User: The target is a bacterial sensory rhodopsin transducer: MTKHGAKIWYFVDGYLPEKIGSGPMEAHEALMILNPNAAAATVLLDFYFENKDPVKGIEVIVGAERVRALRLDHPGDIGDLKIPSLTQYSLRLRSDVDVVAQFGRLDTTQVNMAYYSCAGFCTSSENNEANK

The starting antibody Fv is: VH: DVQLQESGPSLVKPSQTLSLTCSVTGDTIDIYSWSWIRKFPGNRLEYMGYVFVGLKAIYNPSLKSRISITRDTSKNQYYLDLNSVTTEDTATYYCANRLMEYWGQGTLVTVSA VL: DIVLTQSPATLSVTPGNSVSLSCRASQSIGRALHWYQQKSHESPRLLIKAASERTSGIPSRFSGSGSGTDFTLSINSVETEDFGMYFCQQAQGPPFTFGGGTKLEIK

Here is the predicted structure of the unmutated complex.
């Protein structure tokens, strides 16, 4: 069976931009989760901060053969967690099945805008998970 | 090889709590999801819920006010508690991994006065 | 909740003949459907996952087809060991509901 993705993902550079600019694009950050399995994925999100304890265990369900895009600037997408702009955070994704995840930021504070996309770091479900 | 085995009482009185244990061997329970399913007389199956790493449990809404699924990773066991049972809760109870590749052999629980 | 309707409720067949069992979902579930066999006094056994993928050790006479809302389990040349209950289950989202079952019995 070919393995597709991983059960544990890390995205270390969350930093919500201010919502500035007059164009049609809104500044934000997003976590994209692809579930290629023919069964739903149960995902827990854990948020880590510089100066306070982490917020762990935020539940997200991604249906079989579906994608979810979660706005990190929308508390309703992340269990009512509010992340202030210009605050460094990291996130860990834990899933009960293998998923593929990606993180992105659109910063509109300059006219030419800046887009950042990160594939993240993932831990295989092989020896590393079996050894924990 | 993963093996699951249910244990607990075979007879429970109405209004009491039904409590079952699933013992898992051949793999650790702390990185996967683990389910309870029951089969009523008349061959109807009901998915009751599952527990995932980090102590999250997801329940069938029809049972949410009465059901609790928990785990103890040090014993490699997970548990079903079903409160306020009635005779309609008489069923064979199965533990299984969430993807249902591995099932326990099932335990019949009868609810009667 | 996603309701799965299996038909027929009972299917009588002479060994050697072929049969098809139906499962219909109340909304599209893509390919997120599993088929189980349960013989008397045994636990359910996963036959087919993802609508059409036979699991390890399942004879090739078993096959699954369909997507969306309409699914079929086919058994070519039924053998005496195939009699028992057959259930479908949706895996699209919790609660992971089961169909009502089809009893396959000897004619």
């Amino acid at each position: 069976m070919t393995k597709h993705g991983a059960k544990i993902w890390y995205f270390v550079d969350g930093y919500l931009p201010e919502k500035i600019g007059s164009g049609p694009m809104e500044a934000h950050e997003a976590l994209m989760i692809l579930n290629p399995n023919a069964a739903a994925a149960t995902v827990l999100l854990d948020f880590y901060f510089e100066n306070k304890d982490p917020v762990k265990g935020i539940e997200v369900i991604v249906g079989a053969e579906r994608v979810r895009a979660l706005r990190l600037d929308h508390p309703g997408d992340i269990g009512d967690l509010k992340i202030p702009s210009l605050t460094q955070y990291s996130l860990r994704l834990r899933s009960d099945v293998d998923v593929v995840a990606q993180f992105g930021r659109l910063d509109t504070t300059q006219v030419n805008m800046a887009y950042y996309s990160c594939a993240g770091f993932c831990t295989s479900s092989e020896n590393n998970e079996a050894n924990k | 090889d993963v093996q699951l085995q249910e244990s607990g009482p075979s007879l429970v009185k109405p209004s009491q709590t039904l409590s079952l244990t699933c013992s898992v061997t051949g793999d650790t329970i702390d990185i996967y999801s683990w389910s309870w399913i029951r089969k009523f007389p008349g061959n109807r199956l009901e998915y009751m819920g599952y527990v995932f790493v980090g102590l999250k449990a997801i329940y069938n809404p029809s049972l949410k006010s009465r059901i609790s699924i928990t785990r103890d990773t040090s014993k490699n066991q997970y548990y079903l508690d079903l409160n306020s049972v009635t005779t309609e809760d008489t069923a064979t109870y199965y533990c299984a991994n969430r993807l249902m590749e591995y099932w326990g052999q099932g335990t019949l629980v009868t609810v009667s006065a | 909740d996603i309701v799965l309707t299996q038909s027929p409720a009972t299917l009588s067949v002479t060994p050697g003949n072929s049969v098809s069992l139906s499962c219909r979902a109340s909304q599209s579930i893509g390919r997120a459907l599993h088929w189980y066999q349960q013989k008397s006094h045994e636990s359910p056994r996963l036959l087919i996952k993802a609508a059409s993928e036979r699991t390890s050790g399942i004879p090739s006479r078993f096959s699954g087809s369909g997507s969306g809302t309409d699914f079929t389990l086919s058994i070519n040349s039924v053998e005496t060991e195939d009699f028992g209950m057959y259930f479908c289950q949706q895996a699209q989202g919790p609660p992971f509901t089961f169909g009502g079952g089809t009893k396959l019995e000897i004619k």

Where do they meet?

Reply: The Fv sits over target A39 to L44 and R94 to V97, reaching K7, E59 and A64. All structures and outcomes here are computed, with no experimental check. Binder residues are marked heavy or light and numbered sequentially along each chain; unmarked residues are the target's.

User: With the starting Fv as the template, what do heavy R98S and light R31K do?

Reply: Heavy R98, in CDR-H3, forms a salt bridge with D96 and a hydrogen bond to the A40 backbone; light R31, in CDR-L1, grazes A38 and E65. The calculation strongly disfavors the mutant and cannot place it reliably. Losing the salt bridge is a likely cause, though the light mutation may contribute.

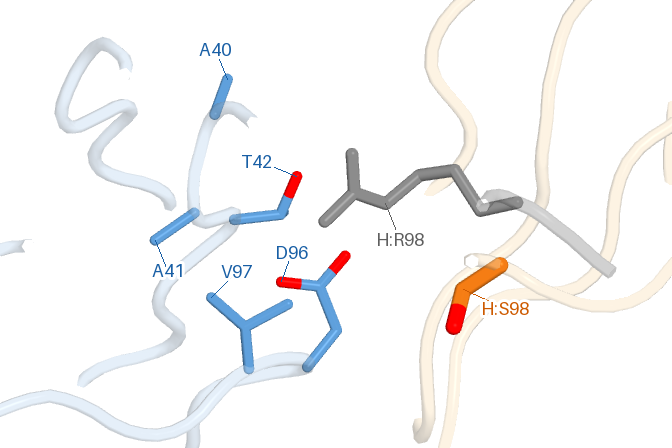
Heavy R98S, with the old side chain gray, the new one orange, and target residues including A40 and D96 blue. In every panel, a dashed line is a polar contact in that particular model; the text goes by what most predictions agree on, which may be fewer bonds.

User: What about heavy I31L with heavy K56V?

Reply: Heavy I31, in CDR-H1, has no consistent contact, and heavy K56, in CDR-H2, brushes G57 and E59. The mutant is expected to be a stronger binder and becomes the template. Heavy L31 meets I8 and N131, and its backbone hydrogen-bonds to K7. Heavy V56 rests against L44 and E59, while heavy L99 leaves V97. Added packing probably helps, but neither mutation can be credited alone.

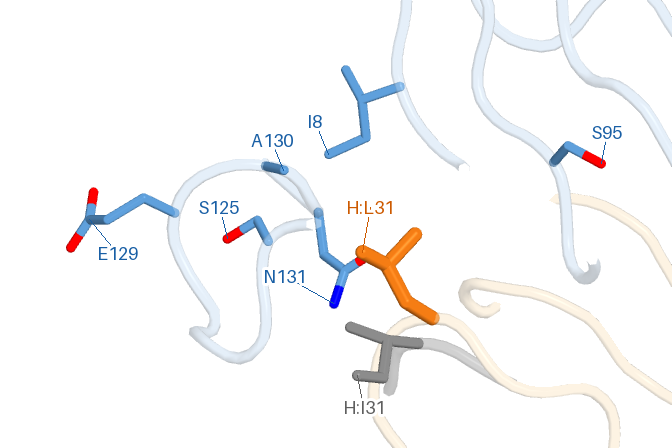
Heavy I31L near target I8, A130 and N131.

User: And heavy I29F with heavy L55I?

Reply: Heavy I29, in CDR-H1, lacks a regular partner; heavy L55, in CDR-H2, lies against L44. The pair is predicted to stabilize the complex and is carried forward. Heavy F29 reaches S125, heavy I55 keeps L44, and heavy Y32 gains K7. Heavy L31 loses I8 and N131, and heavy V53 eases off L44, so the contacts offer no clear explanation.

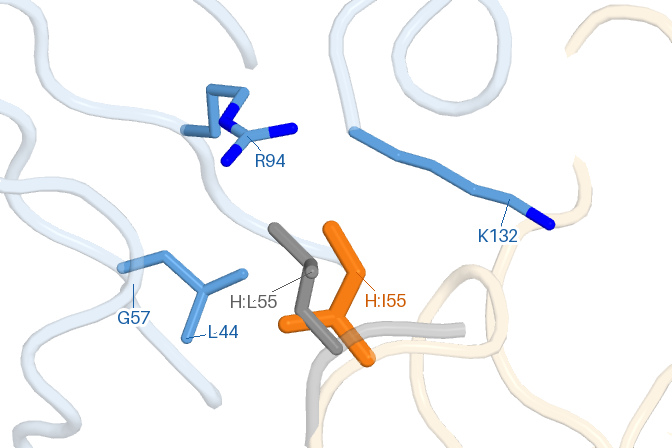
Heavy L55I beside target L44, G57 and R94.

User: How does heavy R98W fare?

Reply: The arginine holds D96 and the A40 backbone. This mutant is expected to be a weaker binder, so the template stands. Tryptophan only skims A39, A40, D96 and V97, and heavy S33 loses its packing on D96, among other shifts. Bulk apparently cannot replace arginine's charge and hydrogen bonding.

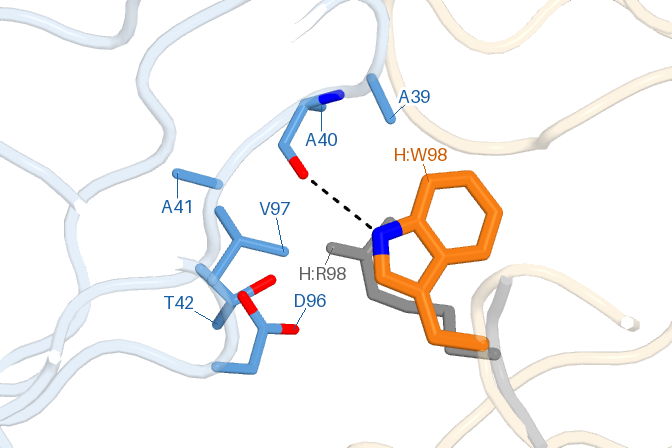
Heavy R98W among target A39, A40, D96 and V97.

User: What happens with heavy I55F and light A50Y?

Reply: Heavy I55 contacts L44, and light A50, in CDR-L2, just reaches A38. The mutations are predicted to destabilize the complex greatly, leaving no dependable arrangement. Either new ring might crowd the interface.

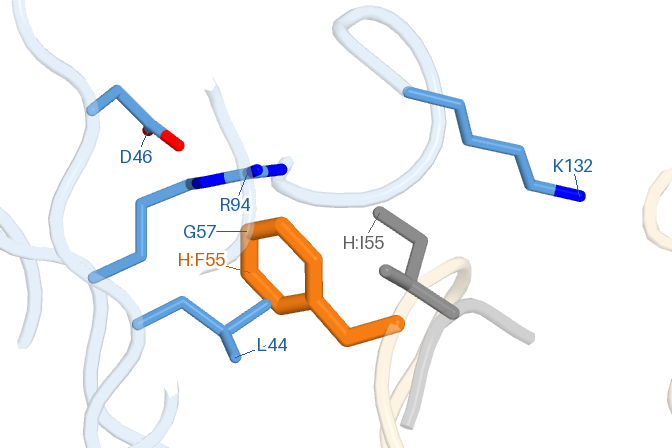
Heavy I55F laid onto the earlier design's pose, near target L44, D46 and R94.

User: And heavy D30S alone?

Reply: Heavy D30, in CDR-H1, has a glancing contact with K7. Predicted binding is essentially unchanged, and the template keeps aspartate. Serine finds no lasting partner, suggesting that this contact contributes little.

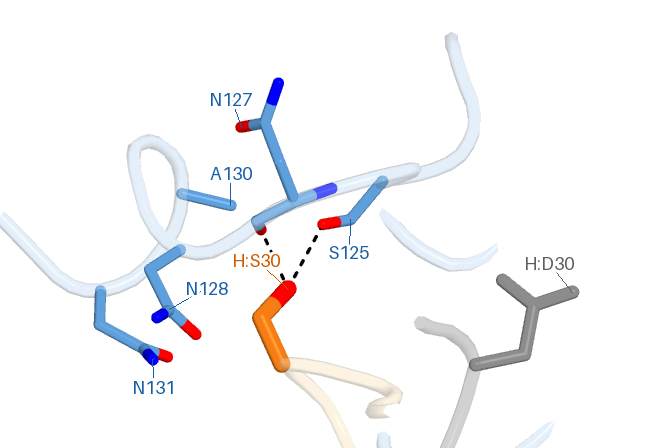
Heavy D30S near target S125, N127 and N131, with the old binder laid onto the new pose.

User: What about heavy Y50I with light P94E?

Reply: Heavy Y50, in CDR-H2, packs against T42 and hydrogen-bonds to it; light P94, in CDR-L3, brushes I61. The mutant is heavily disfavored by the calculation, with no trustworthy placement. Isoleucine lacks the hydroxyl, and glutamate brings charge toward a nonpolar residue; either could be responsible.

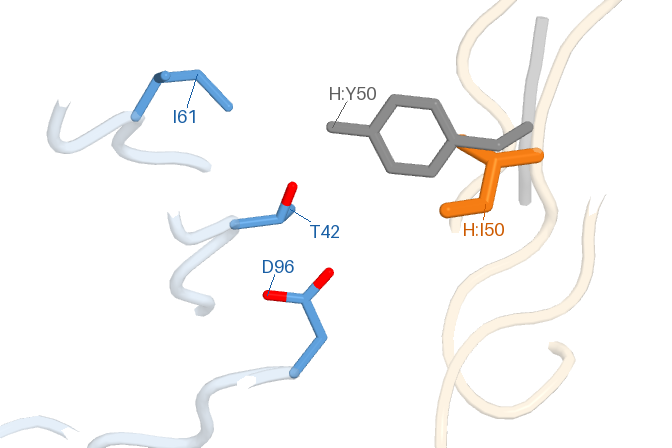
Heavy Y50I with target T42, I61 and D96.

User: And heavy D30E with heavy Y50N?

Reply: Heavy D30 grazes K7, while heavy Y50 engages T42. The pair is predicted to destabilize the complex. Neither new residue holds a contact, although heavy L31 gains K7 and I8, and light Q92 adds a backbone hydrogen bond with A64. Since heavy position 30 tolerates serine, the likelier cause is that asparagine is too short to reach T42.

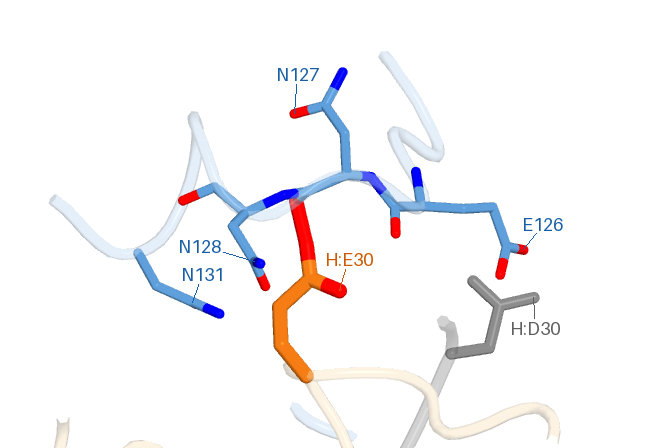
Heavy D30E near target E126, N127 and N128, with the old binder laid onto the new pose.

User: What does heavy V56P do?

Reply: Heavy V56 sits against L44 and E59. The mutant is expected to be a weaker binder. Proline keeps neither contact, heavy Y32 loses K7, and heavy I58 loses I61. Its constrained backbone may reshape CDR-H2.

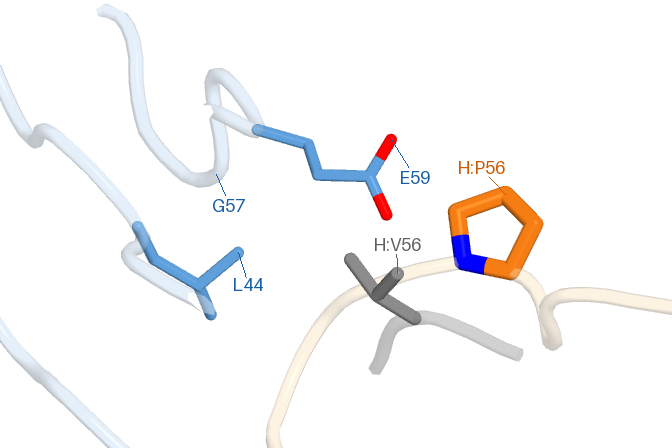
Heavy V56P beside target L44, G57 and E59.

User: How about heavy F29T with light F96M?

Reply: Heavy F29 touches S125, and light F96, in CDR-L3, covers A40. The calculation rates the mutant about level with the template, which stays. Threonine loses the contact and methionine only skims A40, while light Q92 gains a backbone hydrogen bond with A64. Neither ring seems essential, though opposing effects could cancel.

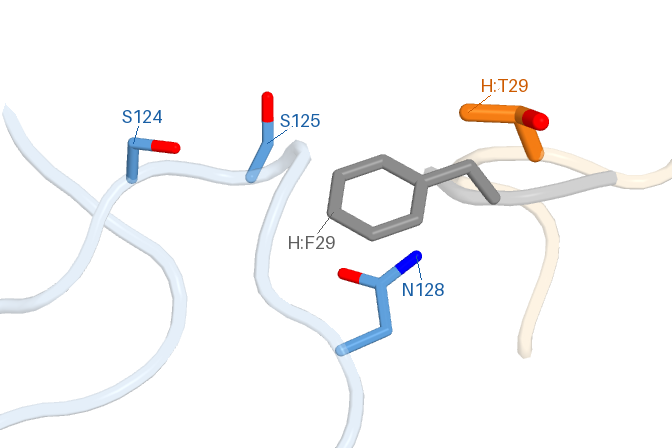
Heavy F29T near target S124, S125 and N128.

User: And heavy S33K?

Reply: Heavy S33, in CDR-H1, nestles against D96 and hydrogen-bonds to it. The mutant is expected to be a far weaker binder, and its position on the target is uncertain. Despite its complementary charge, lysine is probably too long for this spot, where heavy R98 already pairs with D96.

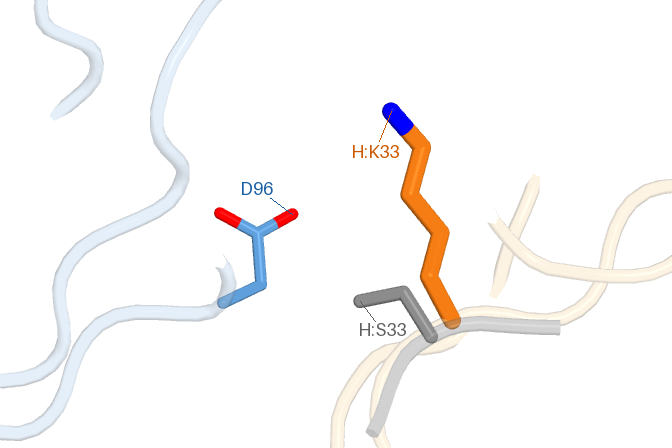
Heavy S33K with target D96.

User: What about heavy V53L?

Reply: Heavy V53, in CDR-H2, makes marginal contact with L44. The mutation is favored by the calculation and joins the template. Leucine reaches N127, as does heavy Y32, and light R31 settles against E65, although heavy I58 loses I61. The longer side chain plausibly helps engage the target's C-terminal loop.

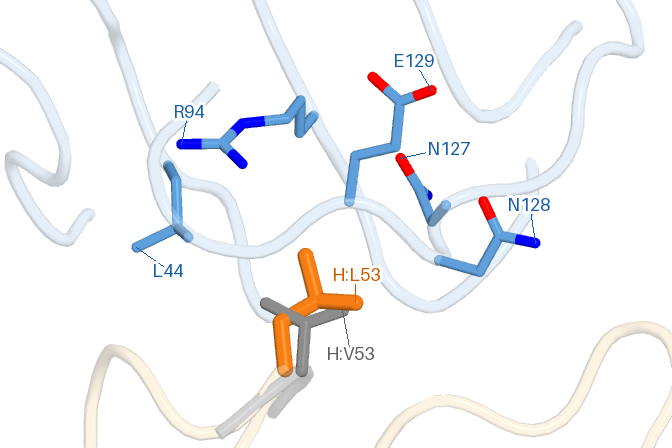
Heavy V53L among target L44, R94 and N127.

User: What do heavy I55P and light A50L do?

Reply: Heavy I55 now contacts L44 and N131, while light A50 grazes A38. The pair is predicted to destabilize the complex severely, and no reliable pose emerges. Proline may distort CDR-H2, or light position 50 may lack room for leucine, as it may for tyrosine.

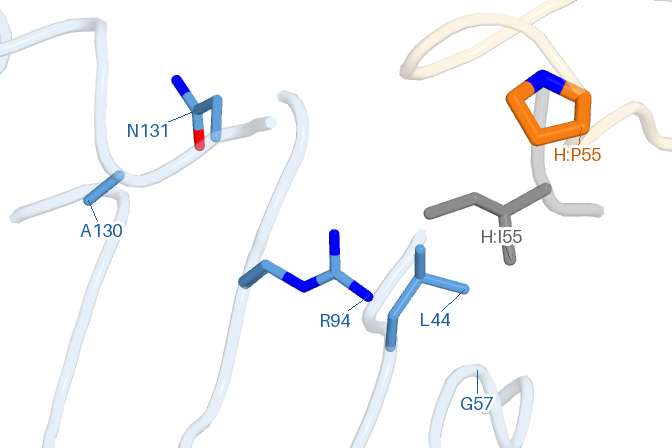
Heavy I55P near target L44, R94 and N131.

User: And light A32V with light F96K?

Reply: Light A32, in CDR-L1, lightly touches A38 and A64, and light F96 rests on A40. The calculation strongly disfavors this mutant and finds no convincing placement. Burying lysine's charge may be costly where nonpolar methionine seems tolerated, but valine could also crowd its neighbors.

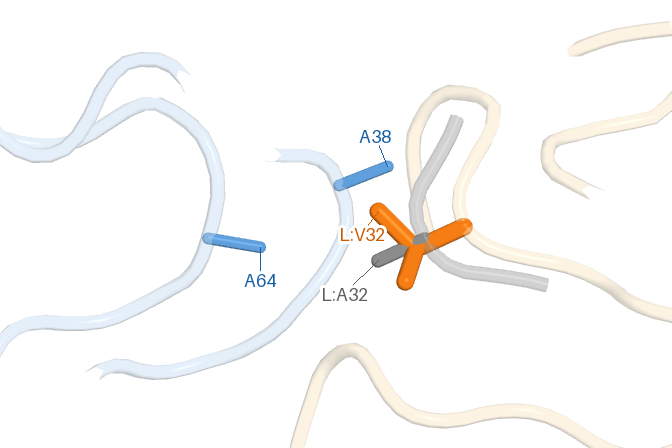
Light A32V beside target A38 and A64.

User: How does heavy R98N fare?

Reply: Heavy R98 still links D96 and the A40 backbone. The mutant is expected to be a weaker binder. Asparagine scarcely reaches D96, heavy S33 loses its packing there, and heavy L53 trades N127 for R94. As with serine and tryptophan, the missing feature is probably a long, positively charged side chain.

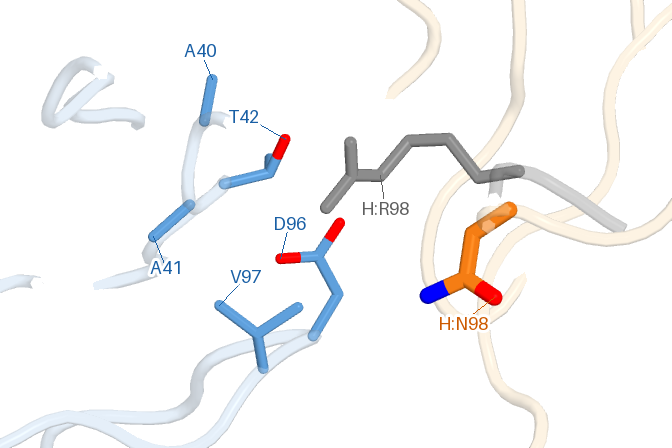
Heavy R98N with target A40, T42 and D96.

User: What about heavy S33T with heavy F52Y?

Reply: Heavy S33 hydrogen-bonds to D96, and heavy F52, in CDR-H2, lies across T42, L44, R94, S95 and D96. The pair is predicted to destabilize the complex greatly. Tyrosine keeps most of that packing and adds hydrogen bonds to the S95 and D96 backbone, but threonine only brushes D96. Heavy Y32 also loses K7, and heavy L53 loses N127. Losing the serine's hydrogen bond may outweigh the gains, though the mutations' effects cannot be separated.

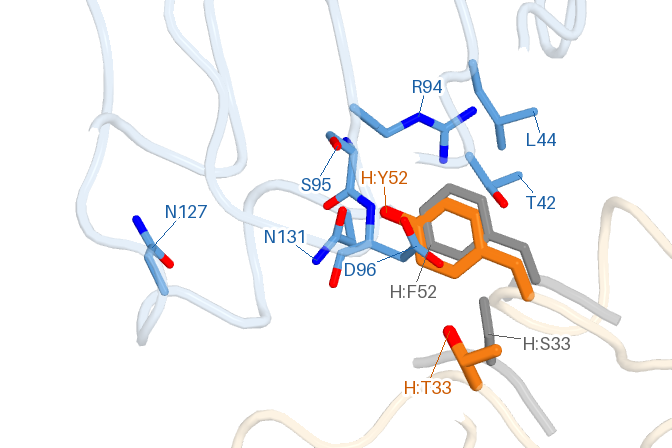
Heavy F52Y and heavy S33T with target T42, L44, S95 and D96.

User: Which design comes out best overall?

Reply: The template carrying heavy I29F, I31L, V53L, L55I and K56V is expected to be a much stronger binder than the start, and its interface is modelled with confidence. Its sequence is: VH: DVQLQESGPSLVKPSQTLSLTCSVTGDTFDLYSWSWIRKFPGNRLEYMGYVFLGIVAIYNPSLKSRISITRDTSKNQYYLDLNSVTTEDTATYYCANRLMEYWGQGTLVTVSA VL: DIVLTQSPATLSVTPGNSVSLSCRASQSIGRALHWYQQKSHESPRLLIKAASERTSGIPSRFSGSGSGTDFTLSINSVETEDFGMYFCQQAQGPPFTFGGGTKLEIK

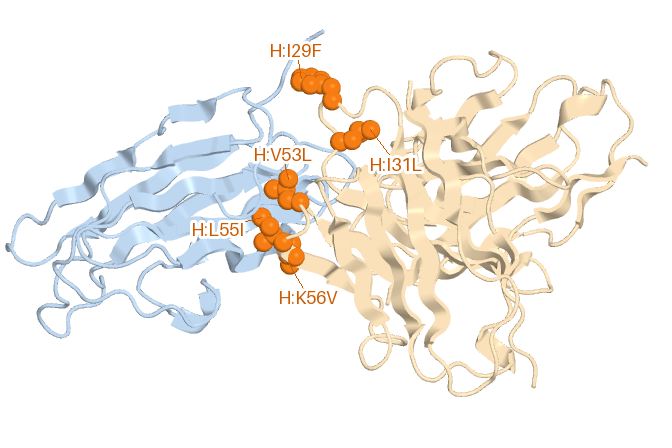
The final complex, with the target pale blue, the binder pale orange, and side chains that differ from the start as orange spheres.

User: What does this target want from a binder?

Reply: The predictions favor a polar core around D96: arginine at heavy 98, which also holds the A40 backbone, and a small serine at heavy 33. Beside them, the favored designs keep heavy Y50 on T42 and heavy F52 across the neighboring strands, while light A91 and light Q92 hydrogen-bond to the backbone of A40 and A64.

The predicted gains come from nonpolar side chains around that core, with heavy I55 and heavy V56 on L44 and heavy L53 on N127. Only heavy V53L is shown to help on its own. Heavy 29 and 30 appear tolerant, and light 96 seems to suit a nonpolar residue.

The predictions argue against replacing heavy R98, enlarging heavy S33 or putting proline at heavy 56. Paired mutations suggest, less certainly, avoiding the loss of heavy Y50, bulk at light 50 and charge at light 94 or 96.